The target was protein adenylyltransferase: MRDKYGVSQDNYCYPNSDVLKNKLNILDDATLEDAELAFTAVRYTEYSSAISSINSFNLAHLKTLHQQLFQDVFEWAGKIRTVDISKGLTRFCTCQRIEQEATKQFSRLPLLIKINSTEELITVIADIFCELNIIHPFREGNGRTQRFFFEELFFFLGLNVEWPDITKDKWVEANIQGYNGDLKPFVQILTDATS

The starting binder was a nanobody, numbered sequentially along its chain: EVQLVESGGGLVQPGGSLRLSCAASGFPFGAYFMSWVRQAPGKGLEWVSYISLGEDTTNYADSVKGRFTISRDNSKNTLYLQMNSLRAEDTASYYCARERSFEYSYSVWGQGTLVTVSS

Structure prediction before any mutation:
Amino acid sequence: MRDKYGVSQDNYCYPNSDVLKNKLNILDDATLEDAELAFTAVRYTEYSSAISSINSFNLAHLKTLHQQLFQDVFEWAGKIRTVDISKGLTRFCTCQRIEQEATKQFSRLPLLIKINSTEELITVIADIFCELNIIHPFREGNGRTQRFFFEELFFFLGLNVEWPDITKDKWVEANIQGYNGDLKPFVQILTDATS
Amino acid sequence: EVQLVESGGGLVQPGGSLRLSCAASGFPFGAYFMSWVRQAPGKGLEWVSYISLGEDTTNYADSVKGRFTISRDNSKNTLYLQMNSLRAEDTASYYCARERSFEYSYSVWGQGTLVTVSS
């Protein structure tokens, strides 16, 4: 079940509906979710990385990946949200601060090429991952886009990533715990996912 | 284990100066933005300042701008806060913390060091 994002002024949804406006003219949330999965899976397989520098992993690139994945589904694919959103009890970064806060986190990435310990590398990446999850730059598709971004980053750094088959609740809990200061569960997820 | 240990607090007269230090261990200090936060008696946490990985970006709360200077020495895993022109309202416990992107709910922070500004 998809939690409602935003407040009473959310123009991303069809009138009197929680269903996101979309290029497919789908008015049923379950059907839209199925279409999202199908279309994003195709666009994921069509992507070919051209990154040759750690400095290219930035907010602009995150937006490019979001557009790559969601271009068939949402007109706003690749664009930072213009409304504030929450999910359950978690309030995400205010939209006016997204660019500033994301830039702070992405400025940490160039240091990764100087980290010799795989354990230390994964720990720093896990922290950045949890911070970006709380920033939540897009109206929808943050999880898939963020995992895609870090999969590419790990590959650039010489590591392979296979995301675990764990429940959404377990995934969300580990990220929230990491943001709140207990990074160990998420570090373990990333350690198990990388080779 | 991750540790942040503050020092350098004490009693100082208004207009005086103090230099706080924070010794970090158990994590790659140079990979984290760092912050000072403070808590006046009976009040909530107040963000004071943050610093980037190097020293190229610093930021200050309006209440301390021009009087306080944040700095770091990554070779010594140490964060500093130079506090000048101290005022009674600067009286607080000062904590160093790893900077958070959105909230000032800090989960990795030290035990604090008390600064008392009193004539």
């Amino acid at each position: 079940m998809r939690d409602k994002y935003g407040v009473s002024q959310d123009n991303y949804c069809y009138p009197n509906s929680d269903v996101l406006k979309n290029k497919l003219n789908i008015l049923d949330d379950a059907t839209l979710e199925d279409a999202e999965l199908a279309f994003t899976a195709v666009r994921y397989t069509e992507y070919s990385s051209a990154i040759s520098s750690i400095n290219s992993f930035n907010l602009a690139h995150l937006k490019t990946l979001h557009q790559q994945l969601f271009q068939d589904v949402f007109e706003w694919a690749g664009k930072i949200r213009t409304v504030d959103i929450s999910k359950g009890l978690t309030r995400f970064c205010t939209c006016q601060r997204i660019e500033q806060e994301a830039t702070k986190q992405f400025s940490r990435l160039p240091l990764l090429i100087k980290i010799n310990s795989t354990e230390e590398l994964i720990t720093v990446i896990a922290d950045i991952f949890c911070e970006l999850n709380i920033i939540h730059p897009f109206r929808e598709g943050n999880g898939r886009t963020q995992r895609f971004f870090f999969e590419e980053l790990f590959f650039f750094l010489g590591l392979n990533v296979e995301w675990p088959d764990i429940t959404k609740d377990k995934w969300v809990e580990a990220n929230i715990q990491g943001y709140n200061g207990d990074l160990k569960p998420f570090v373990q997820i990333l350690t198990d996912a990388t080779s | 284990e991750v540790q942040l240990v503050e020092s350098g607090g004490g009693l100082v007269q208004p207009g005086g100066s103090l230099r706080l230090s924070c010794a970090a261990s158990g994590f790659p200090f140079g990979a984290y933005f760092m912050s000072w936060v403070r808590q006046a008696p009976g009040k909530g946490l107040e963000w004071v300042s943050y610093i980037s990985l190097g020293e190229d970006t610093t930021n200050y709360a309006d209440s301390v701008k021009g009087r306080f200077t944040i700095s770091r020495d990554n070779s010594k895993n140490t964060l500093y806060l130079q506090m000048n022109s101290l005022r009674a309202e600067d009286t607080a416990s000062y904590y160093c913390a790893r900077e958070r992107s959105f909230e000032y709910s800090y989960s990795v922070w030290g035990q604090g060091t008390l600064v008392t500004v009193s004539s």

All structures and effects on binding were predicted by computation, and none was measured experimentally.

The first variant, L53Y+E99H+S101E, was predicted to diminish binding greatly. In the starting binder, Leu53 lay against target Arg108, Glu99 formed a salt bridge with target Lys104, and Ser101 hydrogen-bonded to target Glu131. A glutamate at 101 may have repelled Glu131, but the variant had no reliable pose to confirm this. The starting sequence remained the working design.

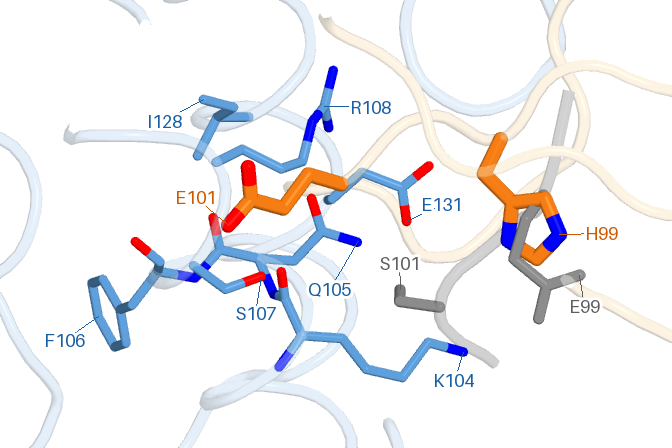
S101E and E99H overlaid on the earlier pose near target Lys104, Arg108 and Glu131, with old side chains gray, new ones orange and target residues blue. Each close-up shows one of several predicted models, with close polar atoms joined by dashes; some don't hold up in repeat predictions, and the text doesn't count them.

P28N+S101G also sharply diminished predicted binding. It removed binder Pro28, which had rested on target Glu120, and the Ser101 hydroxyl that had bonded to target Glu131. Glycine may also have loosened CDR3, although the new contacts could not be modelled with confidence.

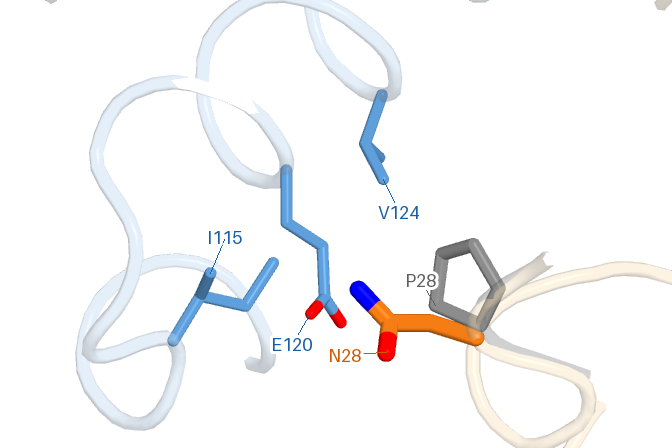
P28N overlaid on the earlier pose beside target Ile115, Glu120 and Val124.

With G30D+F102I, binding was again expected to diminish greatly. Binder Gly30 had only grazed target Leu111, whereas Phe102 had packed against target Arg91, Phe92, Cys93 and Ile134. A β-branched isoleucine might fit that patch poorly, but the pose was uncertain and the added aspartate could have contributed.

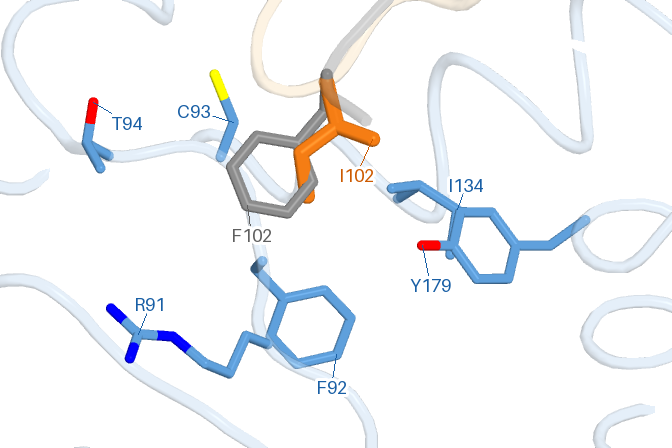
F102I among target Arg91, Phe92, Cys93 and Ile134.

G30N+R100P+F102L was predicted to diminish binding severely, and yielded no dependable pose. Binder Arg100 had formed a salt bridge with target Glu131 and a hydrogen bond to the backbone of target Tyr179. Proline can replace neither and restricts the loop backbone, making it a plausible cause.

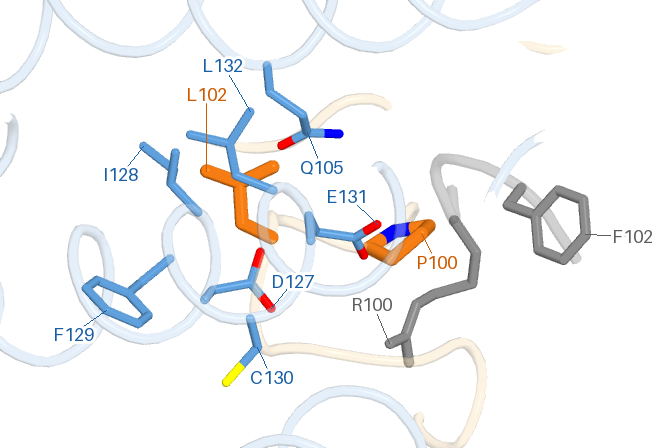
F102L and R100P overlaid on the earlier pose near target Asp127, Ile128 and Glu131.

A31L+S105I was predicted to boost binding and became the working design. Like the alanine before it, binder Leu31 made a backbone hydrogen bond to target Arg108 and touched Val124, but it also reached target Leu111 and Ile115. Fuller coverage of this hydrophobic patch probably helped, since neither residue at binder position 105 made a lasting contact. Elsewhere, binder Pro28 gained contact with target Val124, while Phe33 lost contact with target Arg108.

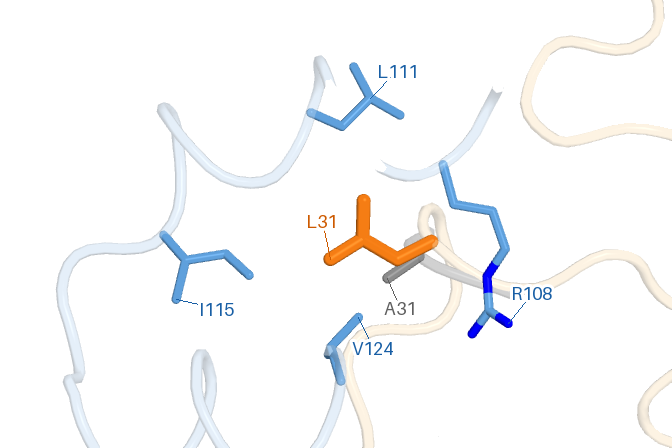
A31L with target Arg108, Leu111, Ile115 and Val124.

F102L alone boosted predicted binding and was carried forward. In the working design, binder Phe102 had lain against target Arg91, Phe92 and Cys93. Leucine kept Cys93, packed against target Ile134 and Tyr179, and made a backbone hydrogen bond to Tyr179. The backbone of binder Ser101 also gained a bond to target Arg97. The smaller side chain apparently let the loop settle closer to the helices, suggesting that it was not to blame in G30N+R100P+F102L.

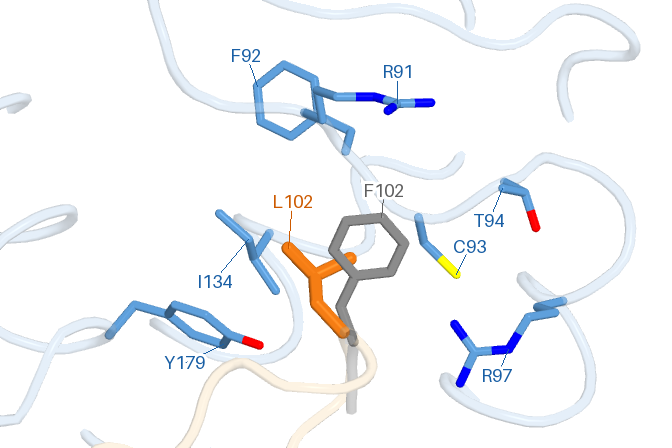
F102L among target Arg91, Phe92, Cys93, Ile134 and Tyr179.

For E55G+E99R+E103P, the prediction was a boost in binding, and all three changes were kept. Binder position 99 exchanged a salt bridge with target Lys104 for one with target Glu101, whose like charge had sat near Glu99. The match was imperfect, because Arg99 now lay close to target Arg97 and Lys104. Binder Arg100 gained a salt bridge with target Asp127, and Ser101 came against target Glu101. Before and after, binder position 55 had no stable contact and 103 merely brushed Arg97, though proline may have stiffened the loop.

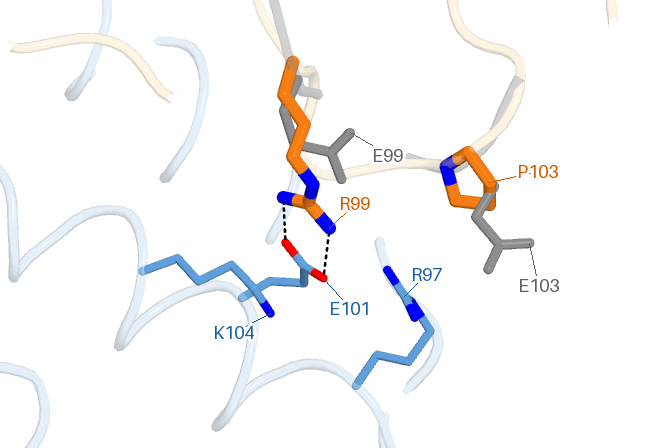
E99R and E103P near target Arg97, Glu101 and Lys104.

P28L+G54A+Y104G was computed to boost binding and gave the next working design. Binder Leu28 retained proline's contact with target Glu120 and traded Val124 for Ile115, while binder positions 54 and 104 remained without steady contacts. Binder Arg98 gained a salt bridge with target Asp127, and Phe33 and Arg100 packed against target Arg108 and Glu131, respectively. Packing was lost between binder Tyr50 and Arg99 and target Lys104, and between binder Leu53 and target Leu111. The benefit may therefore have come partly from loop rearrangement.

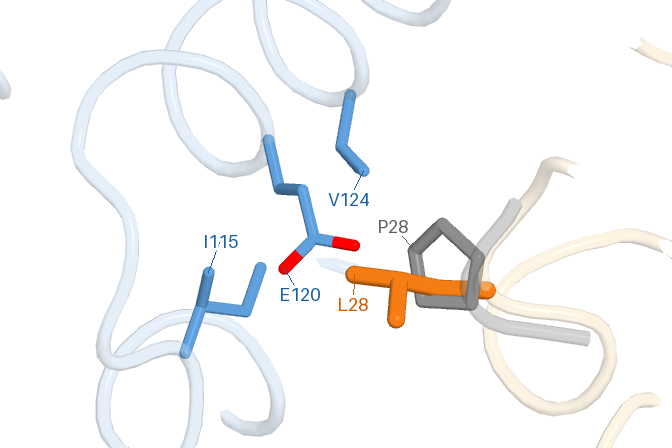
P28L beside target Ile115, Glu120 and Val124.

L31P+L53E+S101T greatly diminished modelled binding and could not be placed reliably on the target. Proline would shorten binder Leu31's reach across the hydrophobic patch, glutamate replaced a leucine lying against target Arg108, and threonine's extra methyl might crowd binder Ser101's bonds to target Arg97, Glu131 and Tyr179. These possibilities could not be separated.

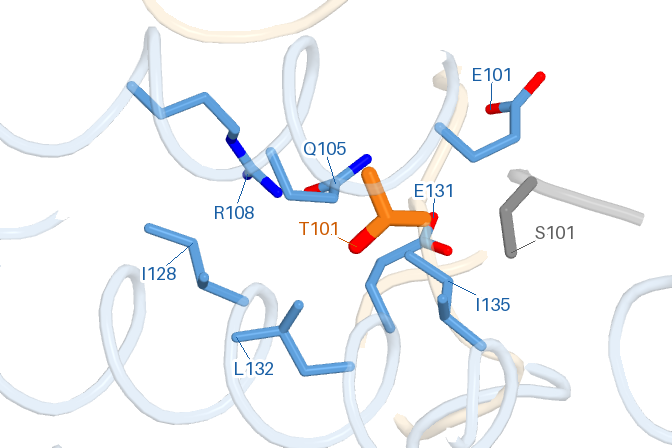
S101T overlaid on the earlier pose near target Glu101, Glu131 and Ile135.

The single change Y50R was predicted to diminish binding markedly. Binder Tyr50 had made only marginal contact with target Lys104, and arginine put a positive charge beside that lysine. Repulsion was the likely cause, and binder Ser101 also lost a hydrogen bond to target Tyr179.

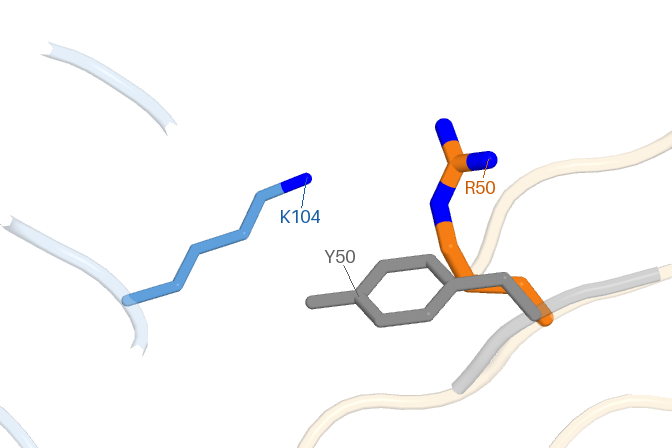
Y50R beside target Lys104.

Predicted binding diminished steeply with L102F+P103Q+Y106F, and the pose became uncertain. Binder Leu102 had contacted target Cys93, Ile134 and Tyr179, Pro103 had by now settled against target Arg97, and Tyr106 had skimmed target Asn180. Restoring Phe102 reversed an earlier gain, which probably explained part of the loss.

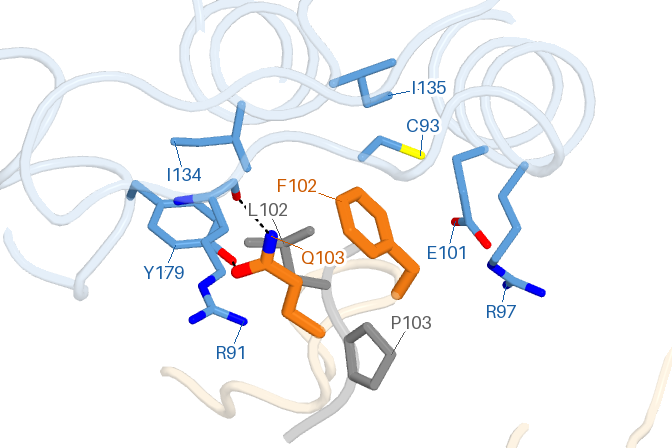
L102F and P103Q near target Cys93, Arg97, Ile134 and Tyr179.

R100K was predicted to diminish binding, though less severely. Lysine preserved the salt bridge to target Glu131 and the contacts with Tyr179, but lost the bridge to target Asp127, the bond to the Gly178 backbone and the packing against Glu131. Binder Ser101 also lost a bond to Tyr179. Charge alone seemed insufficient here, as arginine's broad guanidinium group can engage more partners at once.

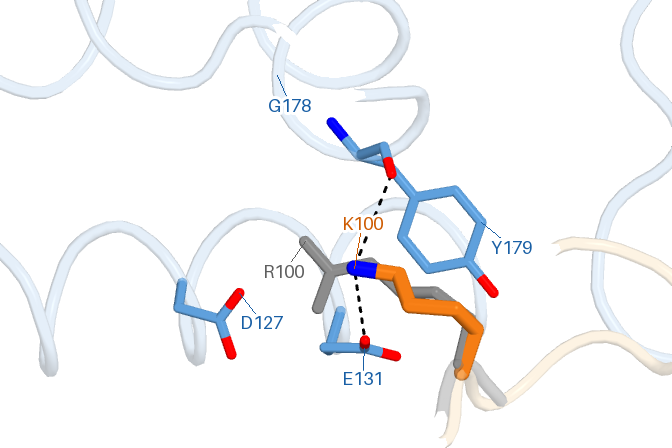
R100K with target Asp127, Glu131, Gly178 and Tyr179.

L31F+S101F+L102A strongly diminished computed binding. Binder Phe31 kept leucine's contacts. Phe101 added packing against target Cys93 and Ile134 but retained only the backbone bond to Glu131 from serine's hydrogen-bond network, while binder Ala102 no longer reached Cys93 or Ile134. The bridge from binder Arg98 to target Asp127 also disappeared. Neither the aromatic bulk nor new contacts between binder Tyr50 and target Lys104 appeared to compensate.

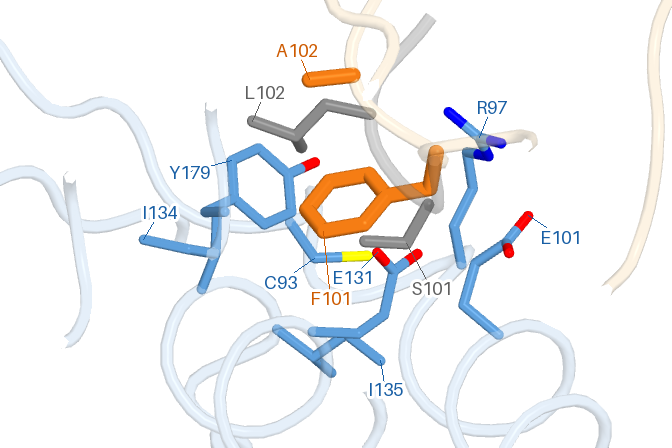
S101F and L102A among target Cys93, Glu131, Ile134 and Tyr179.

R99E+L102G+I105S was expected to diminish binding greatly. Binder Glu99 recovered its bridge to target Lys104 in place of arginine's to Glu101, but Gly102 kept only a glancing contact with target Ile134, and Ser105 lacked the packing that isoleucine had acquired against target Tyr179. Binder Arg98 and Arg100 both lost their bridges to target Asp127, suggesting a wider disturbance of CDR3.

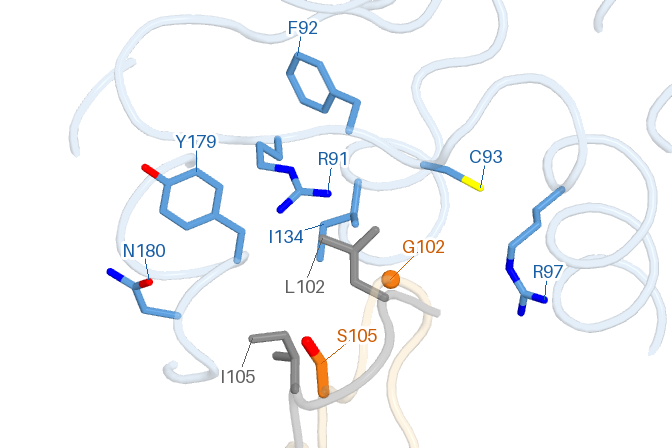
L102G and I105S near target Cys93, Ile134 and Tyr179.

On its own, P103Y was predicted to diminish binding sharply. Binder Pro103 had packed against target Arg97, and no trustworthy pose emerged with tyrosine. The loop may have needed proline's rigidity or lacked room for the larger ring, but the contacts did not settle this.

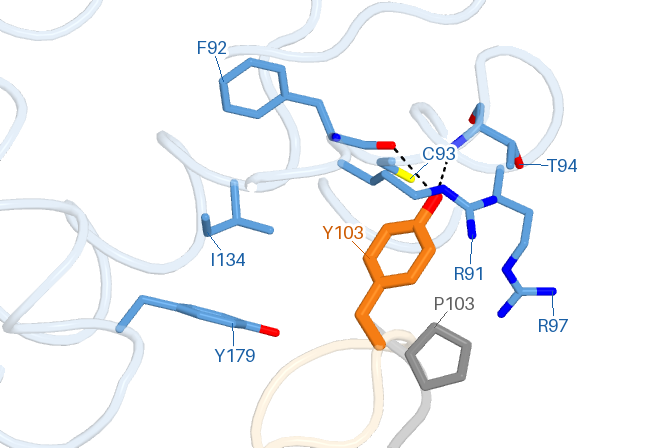
P103Y near target Cys93, Arg97 and Tyr179.

The best design overall combined P28L+A31L+G54A+E55G+E99R+F102L+E103P+Y104G+S105I. Together these changes were predicted to boost binding greatly over the start, with a confidently modelled interface. Its sequence was: EVQLVESGGGLVQPGGSLRLSCAASGFLFGLYFMSWVRQAPGKGLEWVSYISLAGDTTNYADSVKGRFTISRDNSKNTLYLQMNSLRAEDTASYYCARRRSLPGIYSVWGQGTLVTVSS

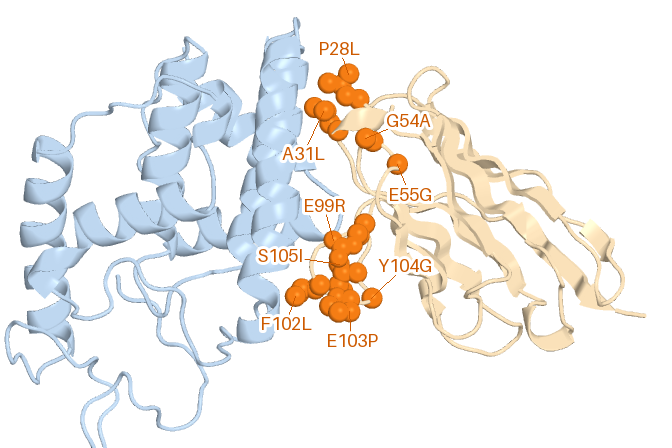
The final complex, with the target pale blue, the binder pale orange and side chains that differ from the start as orange spheres.

The predictions favored a binder anchored by CDR3. At its core were arginine at 100 for target Asp127 and Glu131, a small hydrogen-bonding serine at 101 for target Glu131 and Tyr179, leucine at 102 against target Cys93, Ile134 and Tyr179, and proline at 103 beside target Arg97. Single changes supported the choices at 100, 102 and 103, whereas Ser101 was only replaced in combinations.

Less direct evidence favored binder arginines at 98 and 99 opposite target Asp127 and Glu101, leucines at 28 and 31 on the hydrophobic patch around target Ile115, and isoleucine at 105 against target Tyr179. Binder Tyr32, Phe33 and Leu53 supplied packing around target Arg108. The predictions disfavored arginine at binder position 50 beside target Lys104, lysine at 100, aromatic rings at 102 or 103, and combinations that replaced Ser101 or cut Leu102 down to alanine or glycine.